Design review of a nanobody against a Streptomyces CopG domain protein

A helical phenylalanine, with a histidine and two glutamates close by in sequence, marks this site on the target, a ribbon-helix-helix CopG domain-containing protein from Streptomyces. All structures and binding effects described here are computed, not measured.

Target sequence: MTAEFHMKLDEGMLGYFREIADEMAGRFGISRAEAVARVSERYGGTEISPYPDLMCHELPEFWAYGLYYYPDDAGRLPTGDADAGVDLARLRIRPRPPEDSPVWTLRGDLRGGGEA

Starting nanobody: QVQLVESGGALVQPGGSLRLSCAASGFTVSSYFMRWYRQAPGKEREWVATISGGSGSTAYEDSVKGRFTISRDDARNTVYLQMNSLKPEDTAVYYCAKSSKRDEYGDPSFSWGQGTQVTVSS

Predicted starting complex, target first:
Amino acid sequence: MTAEFHMKLDEGMLGYFREIADEMAGRFGISRAEAVARVSERYGGTEISPYPDLMCHELPEFWAYGLYYYPDDAGRLPTGDADAGVDLARLRIRPRPPEDSPVWTLRGDLRGGGEA
Amino acid sequence: QVQLVESGGALVQPGGSLRLSCAASGFTVSSYFMRWYRQAPGKEREWVATISGGSGSTAYEDSVKGRFTISRDDARNTVYLQMNSLKPEDTAVYYCAKSSKRDEYGDPSFSWGQGTQVTVSS
């Protein structure tokens, strides 16, 4: 298990999850610490295969949207730049992980003030 | 109704080239992640390439990098796989895939085409 994420990851998959976290931070205006916490909350305890895991069949932004938003009523999330008629302002955002959750591994580590 | 129709598969010699087409209807290809997979006899279906919607960013399985190119023609609503320097291990049925919808965890389901056979042999 790496200190950054709550999954056992080889070098390739560590890089891939870092790309997902970077996409989340850049697209949604959250701190990288929060992005990492959200990744670990979803995948902590999940066995991730050696690079390239099945997740690598998708570009990192595909997973970034699913880690941050719930899909709309039709099961849709953005799947590219747009625009399959999904209005981001109407999507529900997944709850920020609780401040006391061990998934907060970056930046003070302990909590919190991962303010962006 | 969503439909994906692959075409362009053929018998070719090693070192040859082919371009596969995936004609889509019922949705706009540029709005979705589109993918190519392949399945060799007796093996599980394996991922080959992905193109994102909008920007057209691409990703490839390691064994095809530098030889295969995924692209799309938005005016024709078609996705392509250009395959160069073909090898016998590229022999497979090639499938085009579109994500349909995501479940509550954000995981996709896929719609598949019927496949097109590529055979690379002397």
């Amino acid at each position: 298990m790496t200190a950054e994420f709550h999954m056992k990851l080889d070098e390739g998959m560590l890089g891939y999850f870092r790309e997902i976290a970077d996409e989340m931070a850049g697209r949604f205006g959250i701190s990288r610490a929060e992005a990492v916490a959200r990744v670990s909350e979803r995948y902590g305890g999940t066995e991730i295969s050696p690079y390239p895991d099945l997740m690598c069949h998708e570009l990192p932004e595909f997973w970034a949207y699913g880690l941050y938003y719930y899909p709309d009523d039709a099961g849709r999330l953005p799947t590219g730049d747009a625009d399959a008629g999904v209005d981001l302002a109407r999507l529900r955002i997944r709850p920020r992980p609780p401040e006391d959750s061990p998934v907060w591994t970056l930046r003070g580590d302990l909590r919190g003030g991962g303010e962006a | 109704q969503v439909q994906l129709v692959e075409s362009g598969g053929a018998l070719v010699q090693p070192g040859g080239s082919l371009r596969l087409s995936c004609a889509a209807s019922g949705f706009t290809v540029s709005s979705y992640f589109m993918r190519w997979y392949r399945q060799a006899p007796g093996k599980e279906r394996e991922w080959v390439a992905t193109i994102s919607g909008g920007s057209g960013s691409t990703a490839y399985e390691d064994s095809v990098k530098g030889r295969f190119t995924i692209s799309r023609d938005d005016a024709r609503n078609t996705v392509y796989l250009q395959m160069n320097s073909l090898k016998p291990e590229d022999t497979a049925v090639y499938y085009c895939a579109k994500s349909s919808k995501r479940d509550e965890y954000g995981d996709p389901s896929f719609s598949w085409g019927q496949g097109t056979q590529v055979t690379v042999s002397s």

Numbering runs sequentially along each chain, not by an antibody scheme. Each trial edits the template, meaning the best binder so far, and is judged against it.

Trial 1 makes F110Y in CDR3, where the phenylalanine only grazes target E58. The edit is predicted to strengthen the interaction, and it enters the template. Y110 hydrogen bonds to E58, so the added hydroxyl probably turns a marginal contact into a useful one.

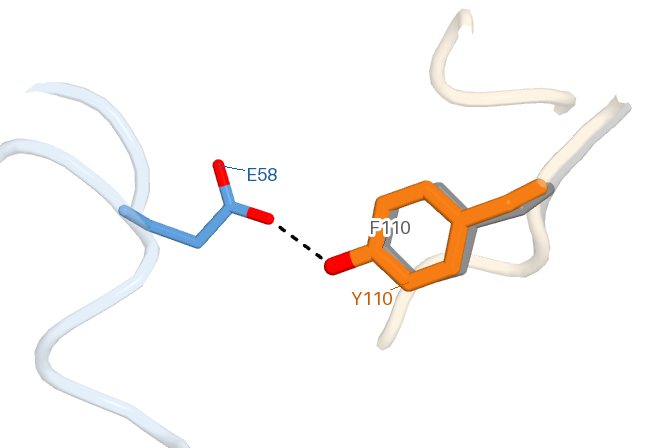
F110Y beside target E58, with the old side chain gray, the new one orange and the target blue. Each close-up shows one of several predicted models, with close polar atoms joined by dashes; the text goes by what most predictions agree on, which may be fewer bonds.

Trial 2 makes R102Q in CDR3. The arginine lies against target F62 and L77, hydrogen bonds to the F62 backbone and pairs backbone to backbone with target G75. What the edit does to predicted binding is weaken it. Glutamine keeps the packing and the G75 bond but loses the bond to F62, a likely cause, and binder K101 also slips off G75.

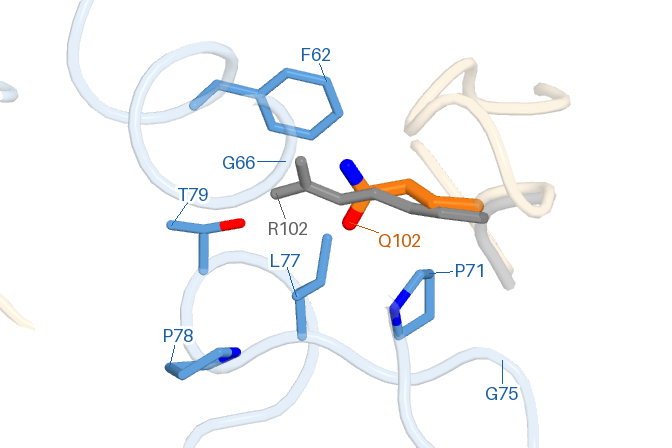
R102Q among target F62, G75 and L77.

Trial 3 makes Y105F in CDR3, at a tyrosine that brushes target R42, G66 and R94. Predicted affinity stands about level with that of the template, which keeps Y105. Phenylalanine makes the same faint contacts, suggesting that the hydroxyl adds little.

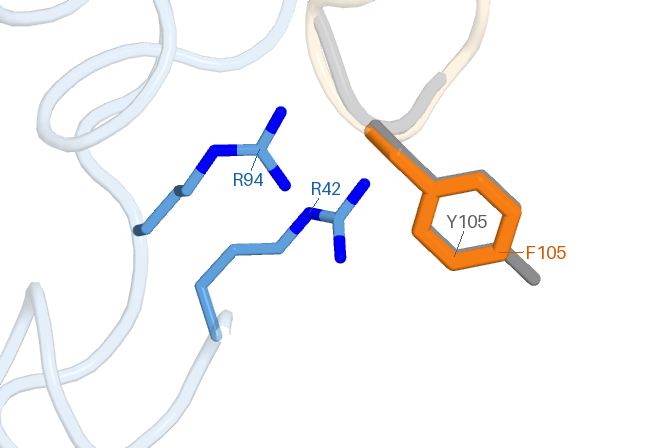
Y105F near target R42 and R94.

Trial 4 makes S31D/R102S. In CDR1, S31 bonds through its backbone to target T79 and rests on target A84, while R102 holds target F62, G75 and L77. The modelled binder greatly underperforms the template. No reliable bound arrangement emerges, and this trial alone cannot divide the blame between the edits.

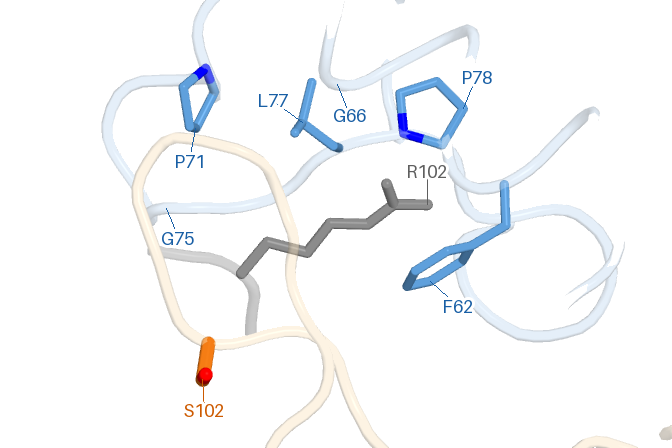
The R102S edit of trial 4, with target F62, G75 and L77.

Trial 5 makes P108E in CDR3, where proline sits against target F62 and W63. The predicted binding verdict is much worsened. The binder cannot be placed with confidence, plausibly because a carboxylate is a poor substitute for a nonpolar ring against aromatic side chains.

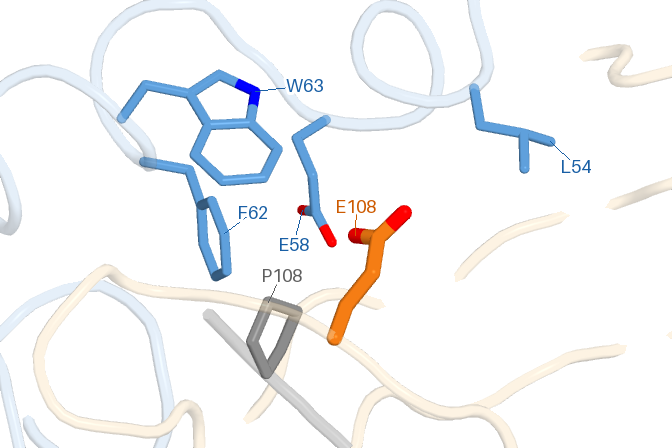
P108E with target E58, F62 and W63.

Trial 6 alters the binder by Y105E, again at the tyrosine skirting target R42, G66 and R94. Its predicted grip is thereby loosened. Glutamate only brushes the two arginines and forms no salt bridge, though binder W47 gains a bond to the target H57 backbone. Since phenylalanine is tolerated, the ring may matter, but these light contacts do not explain the loss.

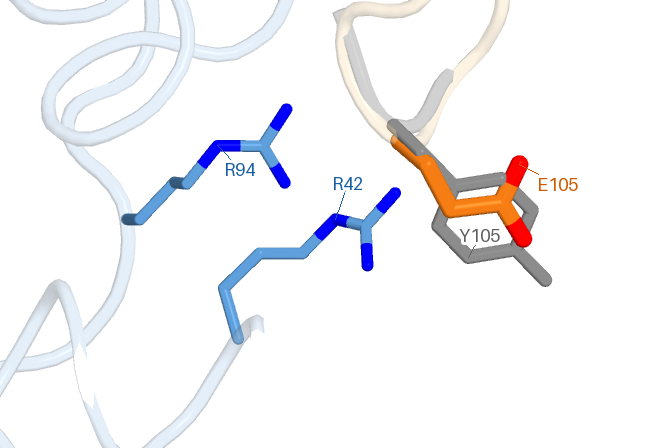
Y105E near target R42 and R94.

Trial 7 makes S30F in CDR1, where serine has only a glancing contact with target T79. The thing to know about this edit is that it sharply weakens the predicted interaction. The model settles on no dependable complex. A bulky ring may crowd the target loop, though there are no contacts to confirm this.

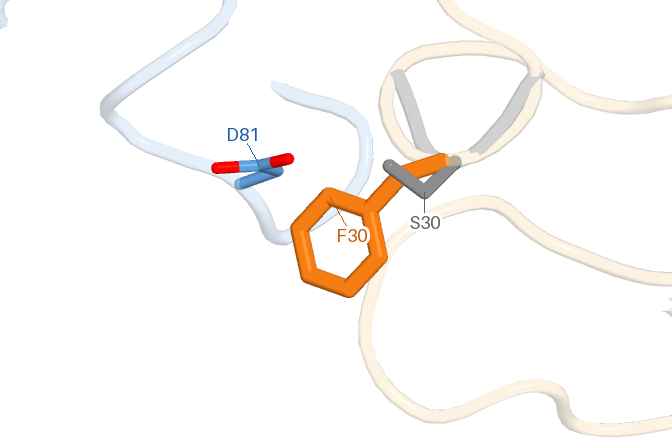
S30F laid onto the earlier design's pose, near target D81.

Trial 8 makes R102S alone, replacing the arginine that engages target F62, G75 and L77. The edit greatly weakens predicted binding. The binder's placement becomes uncertain, probably because serine is too short to supply the arginine's packing and side-chain bond. A loss like that of trial 4 therefore does not require S31D.

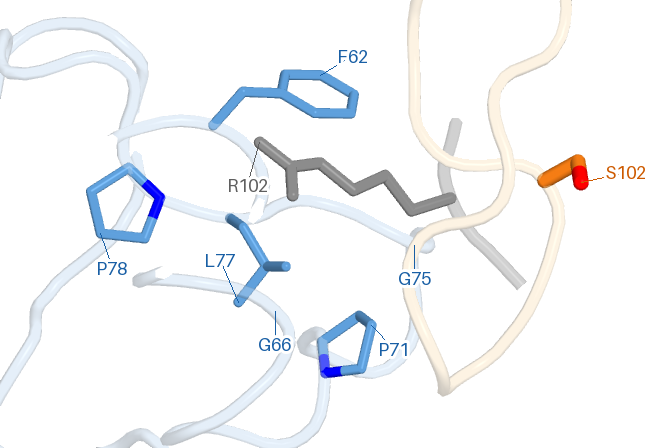
R102S laid onto the earlier design's pose, with target F62, G75 and L77.

Trial 9 makes P108L at the proline resting on target F62 and W63. Computed affinity stands far below that of the template. No trustworthy pose results. Leucine is nonpolar too, so the position seems to need proline's compact shape or its restraint on the loop.

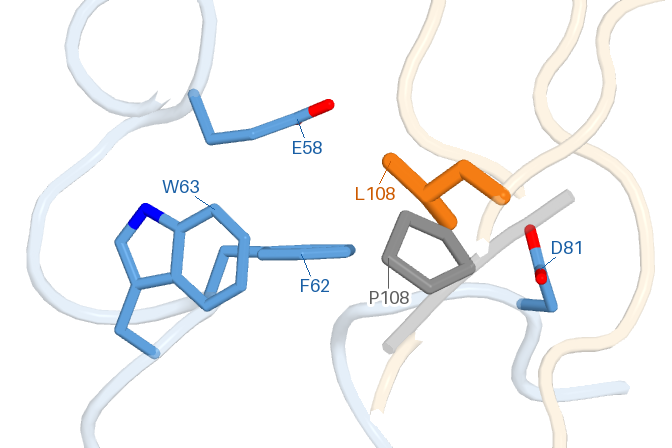
P108L with target E58, F62 and W63.

Trial 10 makes Y32P/S57R. Y32 in CDR1 grazes target T79, and S57 in CDR2 scarcely reaches target L59 and E61. The modelled binder outperforms the template, and both edits are carried forward. P32 lightly touches target G80 and A82, while R57 forms salt bridges with target E23 and E61, despite the like charge of target R27 nearby. The bridges are a plausible source of the gain, but neither edit is tested alone.

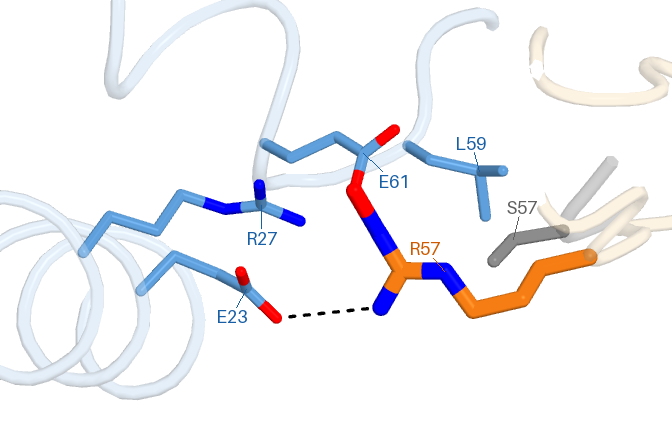
S57R among target E23, R27, L59 and E61.

Trial 11 makes P108T, again where proline meets target F62 and W63. The verdict on predicted binding is that it worsens. Threonine stays against F62 but loses W63. Its small size may be why it costs less than glutamate or leucine, while still covering less of the aromatic pair than proline does.

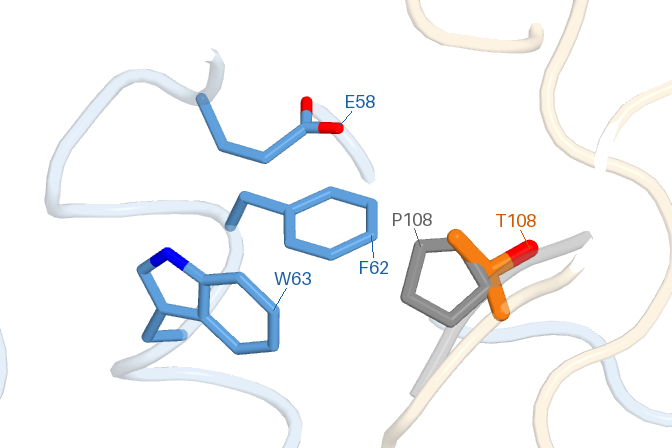
P108T with target E58, F62 and W63.

Trial 12 alters the binder by R102G. In this template the arginine hydrogen bonds to target T79 as well as engaging F62, G75 and L77. The predicted grip is severely loosened, and no bound geometry is convincing. Glycine removes the whole side chain and may also make CDR3 too flexible.

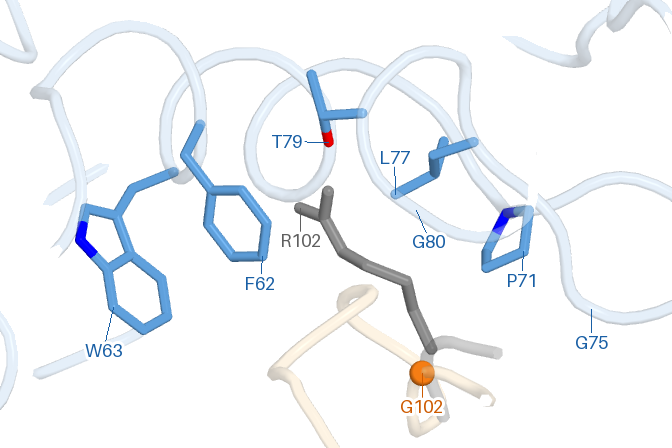
R102G with target F62, G75, L77 and T79.

Trial 13 makes S100Q/R102S in CDR3, where S100 brushes target G80 and R102 holds target F62, G75, L77 and T79. The pair is predicted to weaken the interaction. Q100 just reaches G75, and S102 keeps only the backbone bond to it, so the missing arginine contacts probably explain the loss. It is milder than in trial 8, but the template also differs, so S100Q cannot be credited.

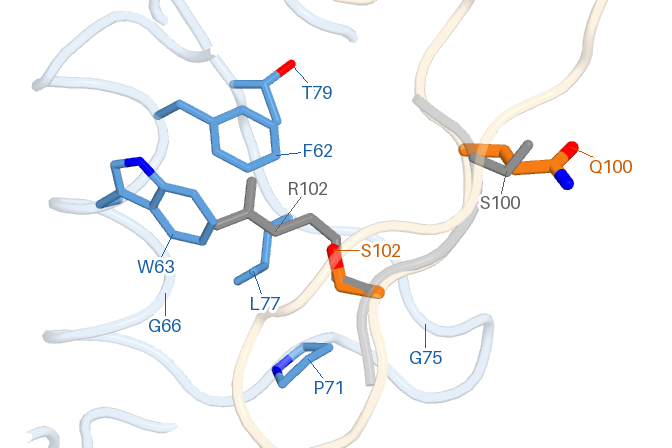
S100Q/R102S with target F62, G75, L77 and T79.

Trial 14 makes R35Y in CDR1, replacing an arginine that forms a salt bridge with target E58. What this does to predicted binding is strengthen it, and Y35 joins the template. Tyrosine both hydrogen bonds to E58 and lies against it. A rigid, neutral ring may fit more closely here, and cost less to strip of water, than a flexible charged chain.

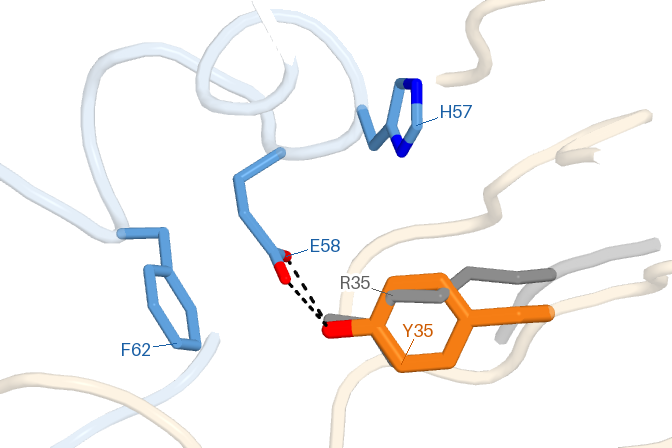
R35Y with target H57, E58 and F62.

Trial 15 makes P108Y at the proline contacting target F62 and W63. Expected affinity falls far below that of the template. The complex has no well-defined pose. Tyrosine might seem a natural partner for aromatic residues, but it probably lacks room and also gives up proline's backbone restraint.

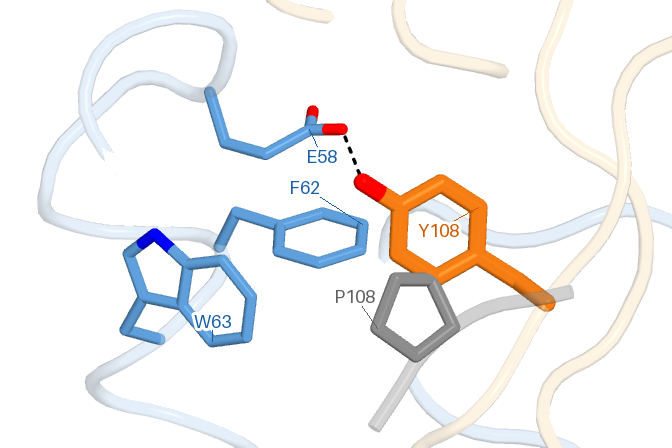
P108Y with target E58, F62 and W63.

Trial 16 makes F33Y in CDR1, where the ring nestles among target L59, E61, F62 and T79. The binder is predicted to outperform the template, and the edit is kept. Y33 preserves that packing and adds a hydrogen bond to E61. As at binder position 110, the gain likely comes from a hydroxyl within reach of a carboxylate.

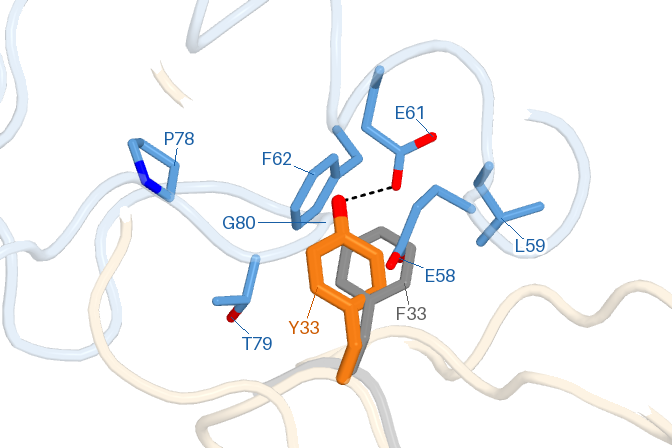
F33Y among target L59, E61, F62 and T79.

Trial 17 makes Y35R/R102A. Y35 bonds to and rests on target E58, and R102 engages target F62, G75 and L77. The computed binding verdict is much worsened. R35 restores the salt bridge, while A102 keeps only the G75 backbone bond. Elsewhere, binder S31 trades its bond to target T79 for packing against A82, binder W47 bonds to the target H57 backbone, and binder A59 meets target L59. Both edits remove packing, and either could drive the loss.

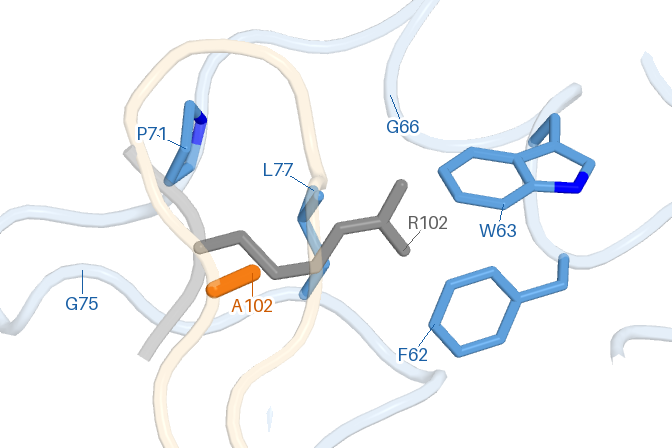
The R102A edit of trial 17, with target F62, G75 and L77.

Trial 18 alters the binder by Y35K, at the tyrosine that lies against and bonds to target E58. Its modelled grip is greatly loosened. Lysine forms a salt bridge with E58, but charge pairing apparently cannot replace the ring's fit.

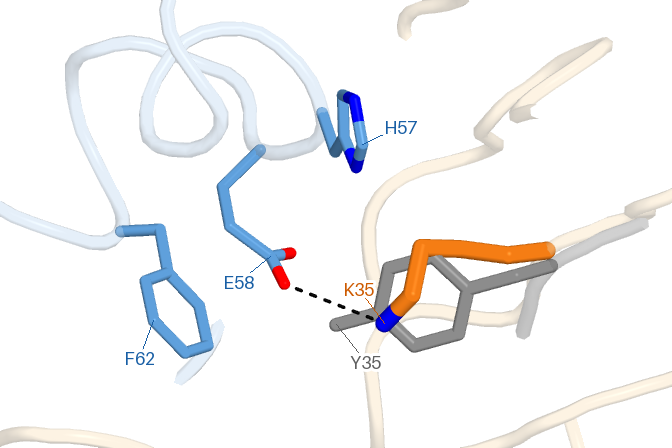
Y35K with target H57, E58 and F62.

Trial 19 makes Y35R alone, replacing the same tyrosine against target E58. The edit is predicted to weaken the interaction greatly. The salt bridge returns and binder K101 settles against target G75, but the packing on E58 is gone, again the likely cause. This loss is larger than the gain in trial 14. The template now carries Y33, though the contacts do not explain the difference.

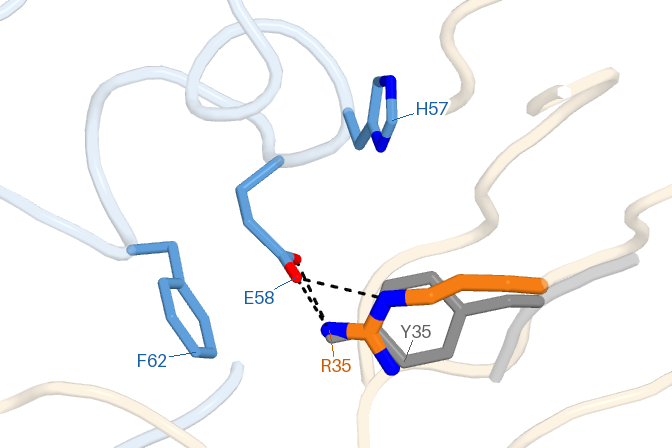
Y35R with target H57, E58 and F62.

The best design is that of trial 16. It carries Y32P/F33Y/R35Y/S57R/F110Y and is predicted to bind far better than the start, with a confidently modelled interface.

Final nanobody: QVQLVESGGALVQPGGSLRLSCAASGFTVSSPYMYWYRQAPGKEREWVATISGGSGRTAYEDSVKGRFTISRDDARNTVYLQMNSLKPEDTAVYYCAKSSKRDEYGDPSYSWGQGTQVTVSS

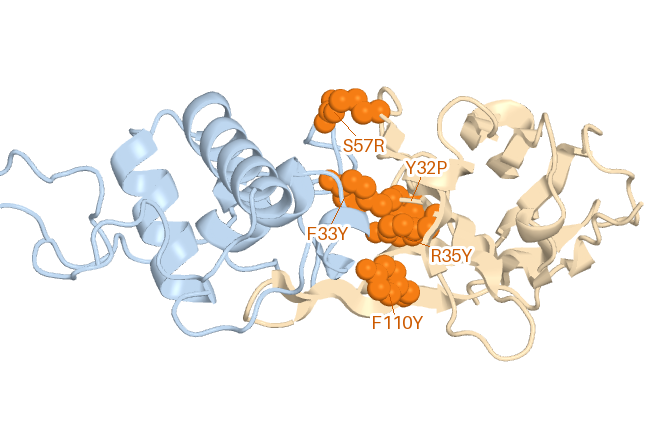
The whole final complex, with the target pale blue, the binder pale orange and side chains that differ from the start as orange spheres.

The predictions favor a binder that surrounds target F62 with a long arginine at 102, a compact proline at 108 and an aromatic ring at 33. They favor tyrosines facing the target's glutamates, Y33 for E61 and Y35 and Y110 for E58. Binder R57 also pairs with E61, although its benefit is seen only together with P32. Contacts left unedited complete the interface: binder Y37, W47 and T50 hold target H57, binder G53 and S55 bond to target T79 and D81, and binder E104 and D107 engage target R94 and R42.

The predictions argue against shortening binder R102, replacing P108, or placing phenylalanine at 30 or glutamate at 105. They also disfavor arginine or lysine at 35, where a side chain that both packs against target E58 and hydrogen bonds to it is expected to serve better than a salt bridge.